The target was the probable cGMP 3',5'-cyclic phosphodiesterase subunit delta from Drosophila willistoni.

Target sequence: MGSDDLSAGDKIQKGFQINNMILRDADSGKIIWQENKDFSAPDVEHEARVPIKILDMRAVSREINFSTIESMENFRLDQKVLFKGRIMEEWFFEMGFVGANTTNTWQSTIEAAPESQMMPAKVLNGNVTIQTSFYDNETLITKSVVRLYYI

Starting minibinder: SEKFFSLFSEEGFANDPKKVKIIKDYLIEQIRNGSEEARELALEILKRFSSQNEVFRKEYEEVLAQ

Folding the sequences together gives this model.
């Protein structure tokens, strides 16, 4: 059976990759963390070692640079933030239309919890995972897991 | 197009009973079964959260009574 038997999600996944990811202090614009790694790749637990000062920031700007062969009508993410395996937060991001054979940068702003409710870095370190589901509308493209360390 | 959201929600966890229970169970586990350092940290956190939420306040009072 040929490639014509692939699901719509599988066809998109084959041509999809994250090229790099950048985190900036949303107020100053200064880069605080960057990796040239495909954080969308499934079947591995990715690790991200972010500076501990991220926990003191009001907001973080996240830039995802990605390439796609297939067009997508509504590219979006469903992200679950887990503490010791239990879901604490779920976030939704929509980019919308993405043209075929393009490379794009997607910026999102992420705001912190009130400081009085922040858990210390010692508690969070190695205990936080982010599970991301990548979609085109309701079509699942891929799933990834990233574990956070605060250094 | 770009969208906004919070990393660890700007509303925090104190108004969500499910999130409160997860954090409470973690802190109590550390107090009862953790190292001396882990117990001290968990007590400090529990005390701080007790001013913001009745569940944590009740637990903190119960721990102090032991």
């Amino acid at each position: 059976m040929g490639s014509d038997d692939l699901s719509a999600g599988d066809k998109i996944q084959k041509g999809f990759q994250i090229n790099n990811m950048i985190l900036r202090d949303a107020d100053s614009g200064k880069i605080i963390w960057q990796e040239n790694k495909d954080f969308s790749a499934p079947d591995v637990e990715h690790e991200a070692r972010v500076p501990i000062k991220i926990l003191d920031m009001r907001a973080v700007s996240r830039e995802i640079n990605f390439s796609t062969i297939e067009s997508m009508e509504n590219f979006r993410l469903d992200q679950k933030v887990l503490f010791k395996g239990r879901i604490m937060e779920e976030w939704f991001f929509e980019m919308g239309f993405v043209g075929a054979n393009t490379t794009n940068t997607w910026q999102s702003t992420i705001e912190a919890a009130p400081e009085s409710q922040m858990m210390p870095a010692k508690v969070l370190n190695g205990n936080v995972t982010i599970q991301t589901s990548f979609y085109d509308n309701e079509t699942l493209i891929t799933k990834s897991v990233v574990r956070l360390y605060y250094i | 197009s770009e969208k906004f959201f919070s990393l660890f929600s700007e509303e925090g966890f104190a108004n969500d009973p499910k999130k409160v229970k997860i954090i409470k169970d973690y802190l109590i586990e550390q107090i009862r079964n953790g190292s001396e350092e882990a117990r001290e940290l968990a007590l400090e956190i529990l005390k701080r959260f007790s001013s913001q939420n009745e569940v944590f306040r009740k637990e903190y009072e119960e721990v102090l009574a032991q």

Every structure here, like every gain, loss or tie, was computed rather than measured.

The first variant changed the binder's lysine 18 to arginine, glutamate 40 to glutamine and arginine 48 to lysine. Only Arg48 had steadily engaged the target, hydrogen bonding to its backbone at Ser116 and Met118. Predicted binding improved, and this variant became the parent for further mutations. Arg18 reached the target's Ile87 backbone, Lys48 kept the Met118 bond and formed a salt bridge with target Glu115, and Gln40 stayed free. The added polar contacts may have helped, though no mutation could be credited alone.

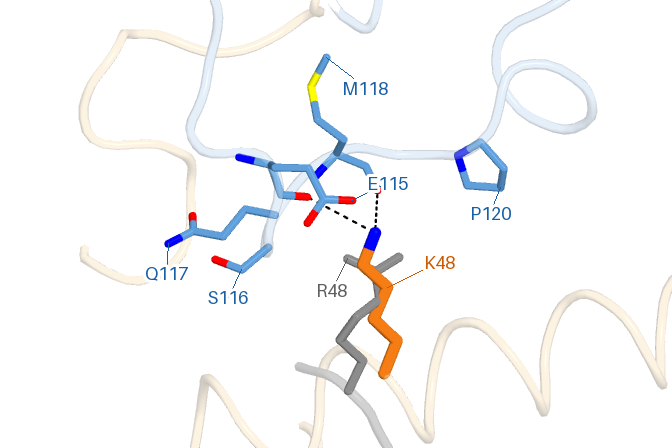
Arginine 48 (gray) to lysine (orange), with target residues including Glu115, Ser116 and Met118 in blue. Each close-up shows one of several predicted models, with close polar atoms joined by dashes; the description keeps to bonds found in a majority of the models.

Next came lysine 3 to asparagine, in the binder's N-terminal loop. Lys3 had touched the target's Trp91, Ala112 and Ala113 and hydrogen bonded to the nearby backbone. The mutation was predicted to be beneficial and was kept. Asn3 had no lasting partner, so the contacts did not explain the gain.

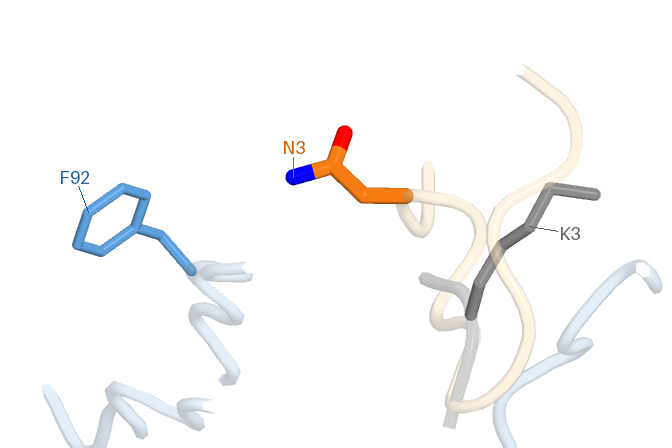
Lysine 3 to asparagine, overlaid near target Phe92.

One variant combined phenylalanine 4 to asparagine, phenylalanine 8 to tyrosine, alanine 14 to tyrosine and lysine 48 to histidine. Phe4 had lacked a steady partner; on the target, Phe8 had grazed Ala113, Ala14 had bonded to Gln117, and Lys48 had held Glu115, Ser116 and Met118. Predicted binding was far weaker, and the parent stayed. The binder could not be placed reliably, leaving the cause unclear.

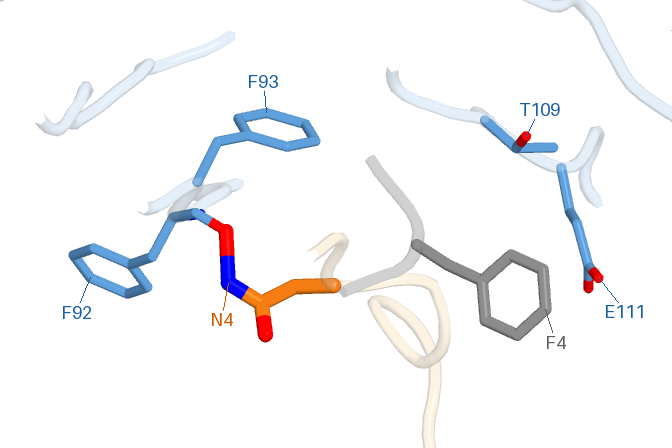
Phenylalanine 4 to asparagine, with target Phe92, Phe93 and Glu111.

Glutamate 10 to arginine reversed a negative charge that had sat beside the target's Glu111. Predicted binding was unchanged, and the mutation was dropped. Arg10 formed a salt bridge with target Glu89 and lay against Trp91 and Ala113. However, the binder shifted and its Ile23 left target Phe83, perhaps cancelling the benefit.

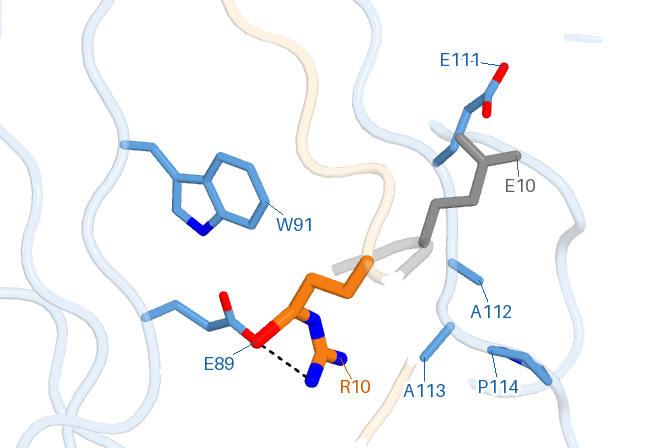
Glutamate 10 to arginine, with target Glu89, Trp91 and Glu111.

Phenylalanine 4 to tyrosine, phenylalanine 8 to leucine, glutamate 10 to glutamine and lysine 48 to arginine came together. Phe4 had been free, while the others had sat by the target's Ala113, Glu111 and Glu115, respectively. By the model, this variant was less likely to bind, and it was discarded. Tyr4, Leu8 and Gln10 all found partners on the target's strands, but the binder moved, losing contacts made by its Ala14, Arg18 and Ile23, along with the Glu115 salt bridge. The new arrangement apparently cost more than it returned.

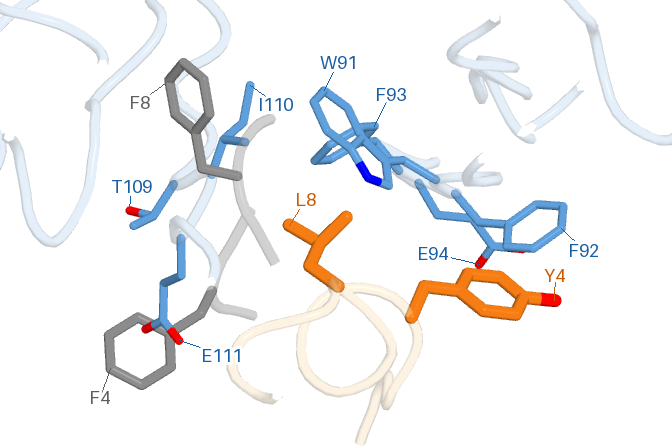
Phenylalanine 8 to leucine and phenylalanine 4 to tyrosine, overlaid near target Trp91, Phe92 and Ile110.

Another variant joined phenylalanine 4 to asparagine with serine 6 to asparagine and isoleucine 22 to glutamine. Phe4 had been unengaged, Ser6 had brushed target Glu111, and Ile22, in the first helix, had rested on target Arg86 and Met88. The set was expected to reduce affinity sharply and was rejected. No dependable complex emerged. A polar amide may suit Met88 poorly, although Asn4 had also appeared in the earlier steep decline.

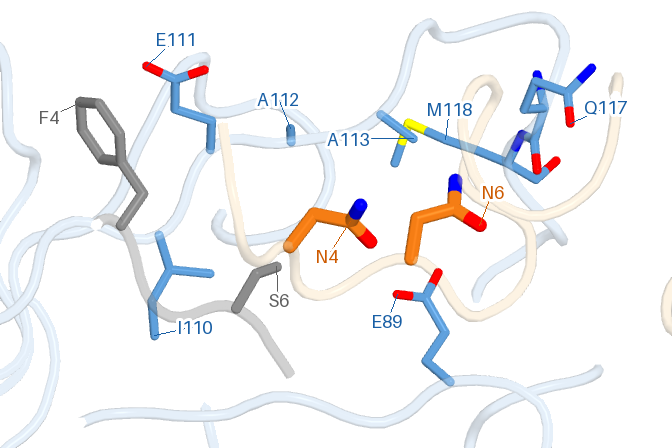
Phenylalanine 4 to asparagine and serine 6 to asparagine, overlaid near target Ile110 and Glu111.

Phenylalanine 4 to leucine changed that unengaged position alone. It was predicted to be neutral, so Phe4 remained. Leu4 met the target's Leu124 and Val128, but the binder shifted and lost contacts at its Ala14 and Ile23, plausibly an even trade.

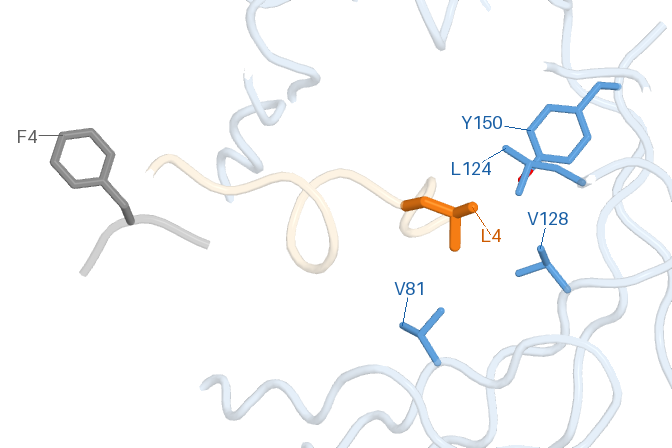
Phenylalanine 4 to leucine, overlaid near target Leu124 and Val128.

Then came phenylalanine 5 to isoleucine, phenylalanine 8 to glutamine and lysine 19 to methionine. On the target, Phe5 had touched Ile110, Phe8 had skimmed Ala113, and Lys19 had bonded to the Met88 backbone while pairing with Glu89. Predicted binding was greatly reduced, and the parent stood. There was no trustworthy structure to inspect, but methionine cannot supply lysine's salt bridge, and removing aromatic rings may have added to the cost.

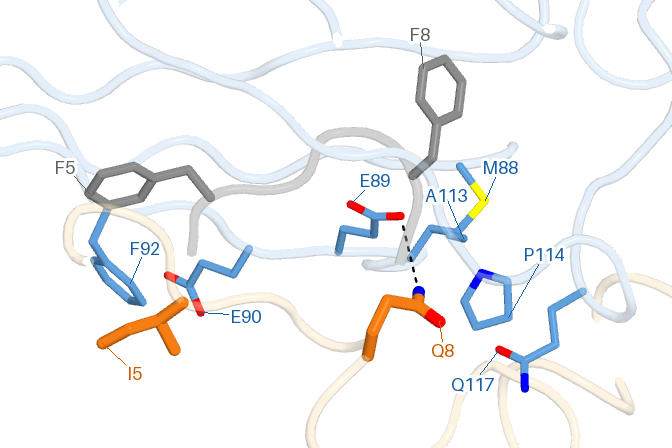
Phenylalanine 5 to isoleucine and phenylalanine 8 to glutamine, overlaid near target Met88, Glu89 and Ala113.

Phenylalanine 5 to tyrosine added a hydroxyl to the ring that had touched target Ile110. Predicted binding stayed about level, and the parent was retained. Tyr5 bonded to the Ile110 backbone and also reached the target's Ile54, Val60, Ala112 and Tyr150. Why these extra contacts brought no gain was unclear.

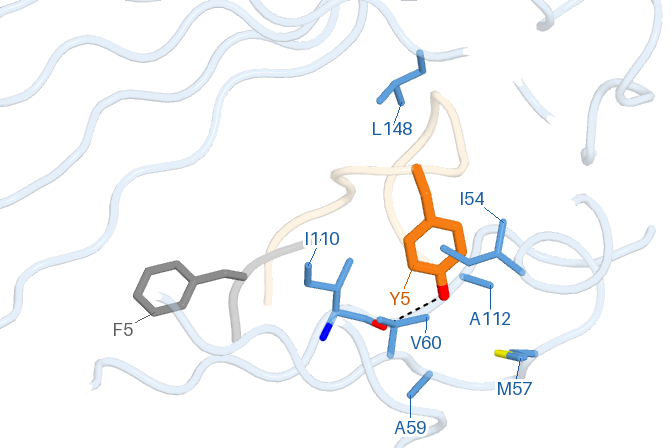
Phenylalanine 5 to tyrosine, overlaid near target Ile54, Val60 and Ile110.

The next variant carried phenylalanine 4 to tyrosine, leucine 7 to valine and tyrosine 26 to phenylalanine. Phe4 had been free, Leu7 had grazed target Val81, and Tyr26 had lain against target Phe83, Lys84 and Val123. Expected affinity was unchanged, and none was kept. Tyr4 hydrogen bonded to the target's Arg62 and Gln79, and Val7 settled among its Val81, Met88 and Val128. Phe26 preserved the tyrosine's contacts, suggesting that the ring mattered more than the hydroxyl.

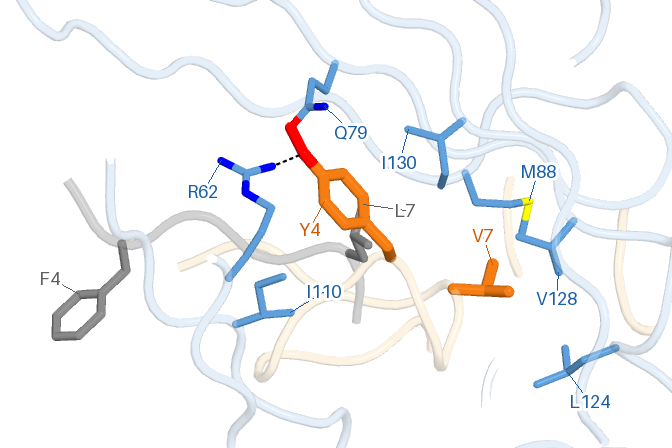
Phenylalanine 4 to tyrosine and leucine 7 to valine, overlaid near target Arg62, Gln79 and Val128.

Phenylalanine 4 to histidine put a more polar ring at the partnerless position. The predicted effect was neutral, leaving the parent in place. His4 lodged near the target's Ile54, Leu55 and Val60 as the binder shifted. With different residues at position 4 landing in different places, the loop seemed to have no strongly preferred seat.

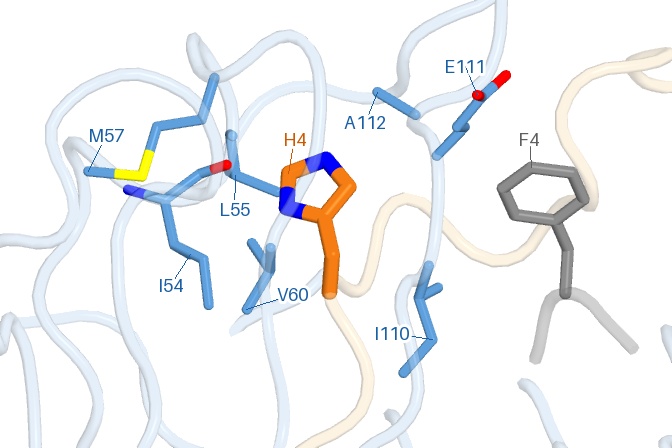
Phenylalanine 4 to histidine, overlaid near target Ile54, Leu55 and Val60.

Lysine 48 to arginine, on its own, replaced the second-helix residue that had held the target's Glu115, Ser116 and Met118. Predicted binding was unchanged, and Lys48 stayed. Arg48 gave up the salt bridge but bonded to the Ser116 and Met118 backbone. Either cation apparently served, hinting that the first variant's gain owed something to its other mutations.

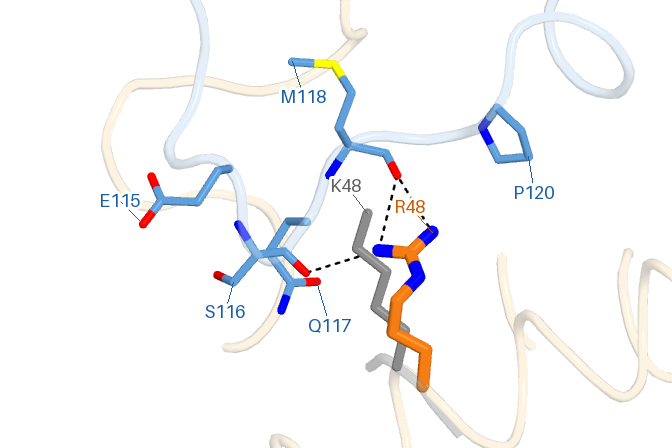
Lysine 48 to arginine, with target Glu115, Ser116 and Met118.

The loop then received asparagine 3 to serine, phenylalanine 5 to lysine, serine 9 to arginine and phenylalanine 13 to asparagine. Asn3 had been free, and the others had touched the target's Ile110, Trp91 and Gln117, respectively. This was predicted to be deleterious and was set aside. Lys5 and Arg9 formed salt bridges with target Glu111, but the binder moved, and its residues 13 and 14 let go of Gln117. Charge pairs were probably a poor substitute for the lost packing and backbone bonds.

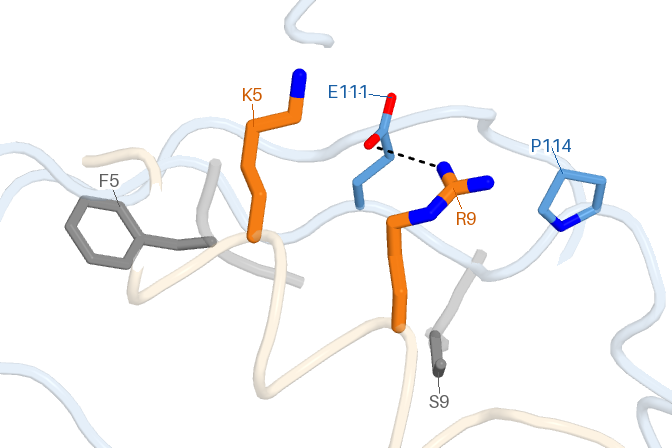
Phenylalanine 5 to lysine and serine 9 to arginine, overlaid near target Glu111 and Pro114.

Glutamate 10 to proline arrived with glutamate 11 to aspartate, glutamate 37 to aspartate and glutamine 52 to valine. On the target, Glu10 had faced Glu111, Glu11 had brushed Pro114 and Gln117, Glu37 had paired with Lys122, and Gln52 had bonded to Ser116. Predicted binding was stronger, making this the new parent. Pro10 rested against Glu111, the other new residues made only glancing contact, and binder Phe49 gained target Met118. Proline may have relieved repulsion and stiffened the loop, but it was not tested alone, and replacing Glu10 with arginine had brought no gain.

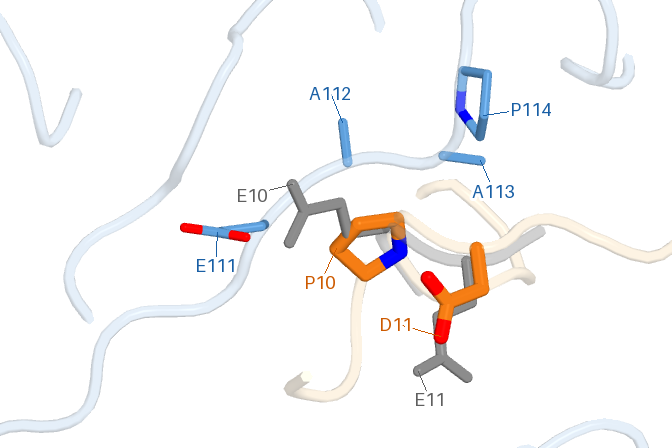
Glutamate 10 to proline and glutamate 11 to aspartate, with target Glu111 and Pro114.

On this parent came serine 1 to phenylalanine, serine 9 to tyrosine, proline 10 to tryptophan and phenylalanine 13 to leucine. Ser1 had been free; on the target, Ser9 had engaged Glu89 and Trp91, Pro10 had touched Glu111, and Phe13 had held Gln117. The variant was far less likely to bind, by the model, and was dropped. Tyr9 and Trp10 both found partners, but binder Phe4 lost target Val81, and Phe5 lost target Ile54 and Tyr150. The added bulk may have pulled the loop from its hydrophobic seat.

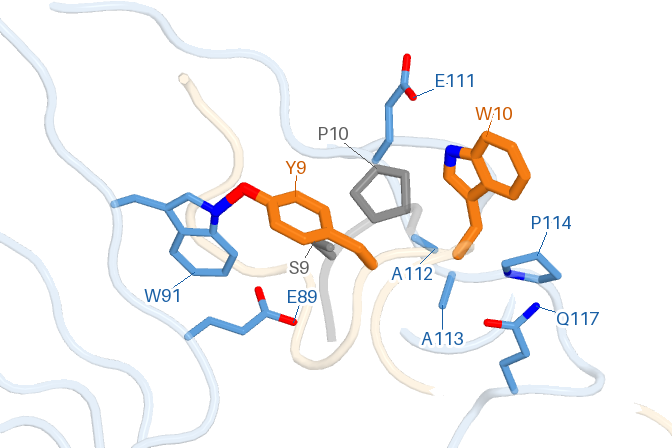
Serine 9 to tyrosine and proline 10 to tryptophan, with target Glu89, Trp91 and Pro114.

Serine 6 to glycine, proline 10 to lysine and lysine 48 to arginine followed. Ser6 had bonded to the target's Ala113 backbone, Pro10 had touched its Glu111, and Lys48 had paired with its Glu115. Predicted binding was reduced, so the parent stayed. Gly6 made only faint contact, Lys10 met Glu111 without a salt bridge, and Arg48 kept just the Met118 bond. Since arginine alone had been neutral earlier, a floppier loop seemed the likelier cause.

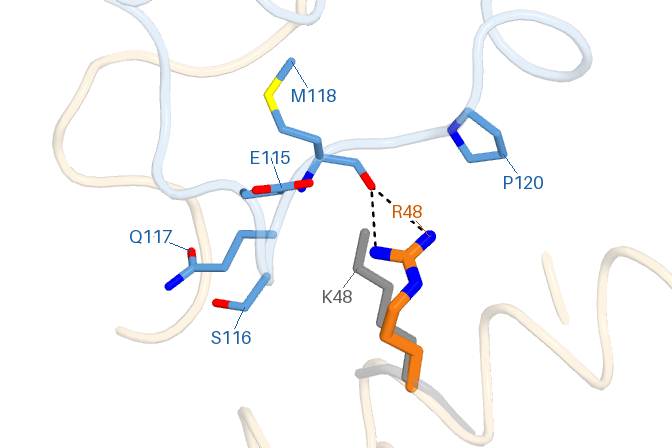
Lysine 48 to arginine, beside target Glu115, Gln117 and Met118.

Another variant made phenylalanine 5 to tyrosine, arginine 18 to glutamate, aspartate 37 to glutamate and lysine 48 to arginine mutations. In this parent, Phe5 had nestled among the target's Leu23, Ile54, Val60 and Leu148, while the others had met its Ile87, Lys122 (lightly) and Glu115. The combination was predicted to be strongly deleterious and was rejected. Glu37 regained its salt bridge, but Glu18 lost Ile87, Tyr5 left Leu23 and Leu148, and binder Leu7 slipped off target Phe83 and Leu124. Glutamate cannot donate arginine's hydrogen bond, and the hydroxyl at position 5, tolerated earlier, may have fitted this loop arrangement less well.

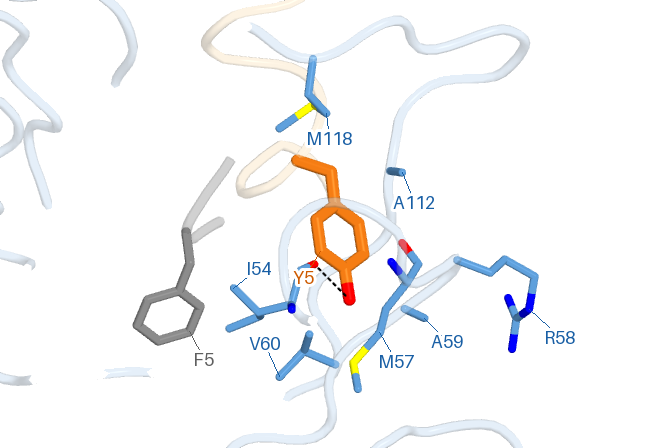
Phenylalanine 5 to tyrosine, overlaid near target Ile54, Met57 and Val60.

Asparagine 3 to lysine, phenylalanine 8 to leucine and proline 10 to glutamine replaced residues that had touched the target's Trp91, Met88 and Glu111, respectively. Predicted binding was about the same, and the parent was kept. The new residues made little or no contact, and binder Phe5 moved from target Leu23 and Ile54 to Trp91. The contacts did not explain the tie, which suggested that Pro10 was not essential.

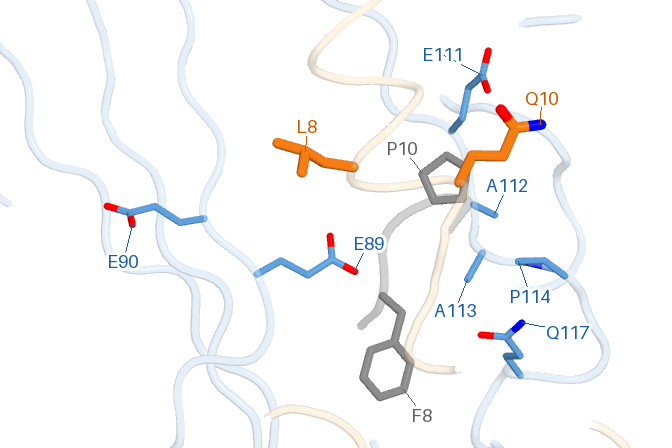
Proline 10 to glutamine and phenylalanine 8 to leucine, with target Glu90, Glu111 and Pro114.

Isoleucine 45 to tyrosine enlarged a second-helix residue that had leaned on target Pro120. It was predicted to be neutral and was not adopted. Tyr45 added target Met119, but binder Phe49 lost target Met118, possibly offsetting the gain.

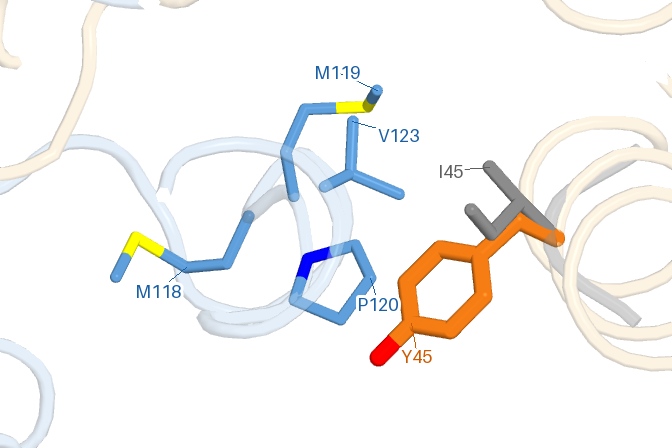
Isoleucine 45 to tyrosine, with target Met118, Met119 and Pro120.

The best design overall carried Asn3, Pro10, Asp11, Arg18, Asp37, Gln40, Lys48 and Val52. Its predicted binding was far stronger than the starting design's, and its interface was modelled with confidence.

Final sequence: SENFFSLFSPDGFANDPRKVKIIKDYLIEQIRNGSEDARQLALEILKKFSSVNEVFRKEYEEVLAQ

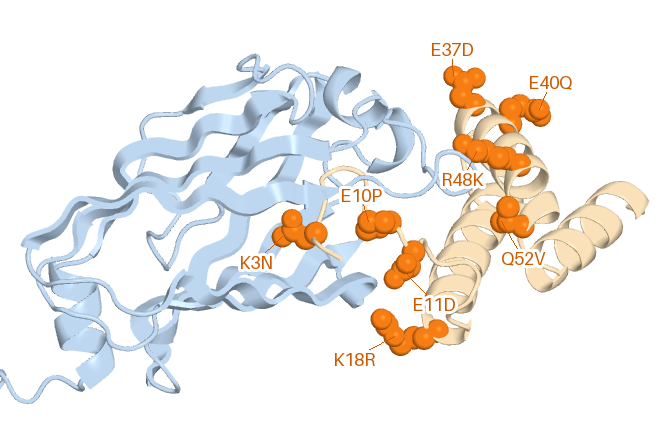
The final complex, with the target pale blue, the binder pale orange and side chains that differ from the start as orange spheres.

Overall, the predictions favored a binder loop with hydrophobic side chains: Phe4 against the target's Val81, Trp91 and Ile110, Phe5 among its Leu23, Ile54, Val60 and Leu148, and Leu7 and Phe8 on its Met88. Small Ser6 and Ser9 supplied hydrogen bonds, as did the backbone of Phe13 and Ala14 at target Gln117. Asparagine at position 3 was the only mutation predicted to help on its own.

In the helices, the favored design placed positive side chains at 18, 19 and 48, where they could reach the target's backbone and its Glu89 and Glu115. The binder's Ile22, Ile23, Tyr26, Leu41, Ile45 and Phe49 covered the greasy target surface around Phe83, Met88, Met119, Pro120 and Val123. The predictions disfavored combinations that made positions 5 or 22 strongly polar, removed the positive charge at 18 or 19, or crowded the loop, though none of these changes was isolated. Extra contacts alone seldom improved predicted binding, especially when they displaced existing ones.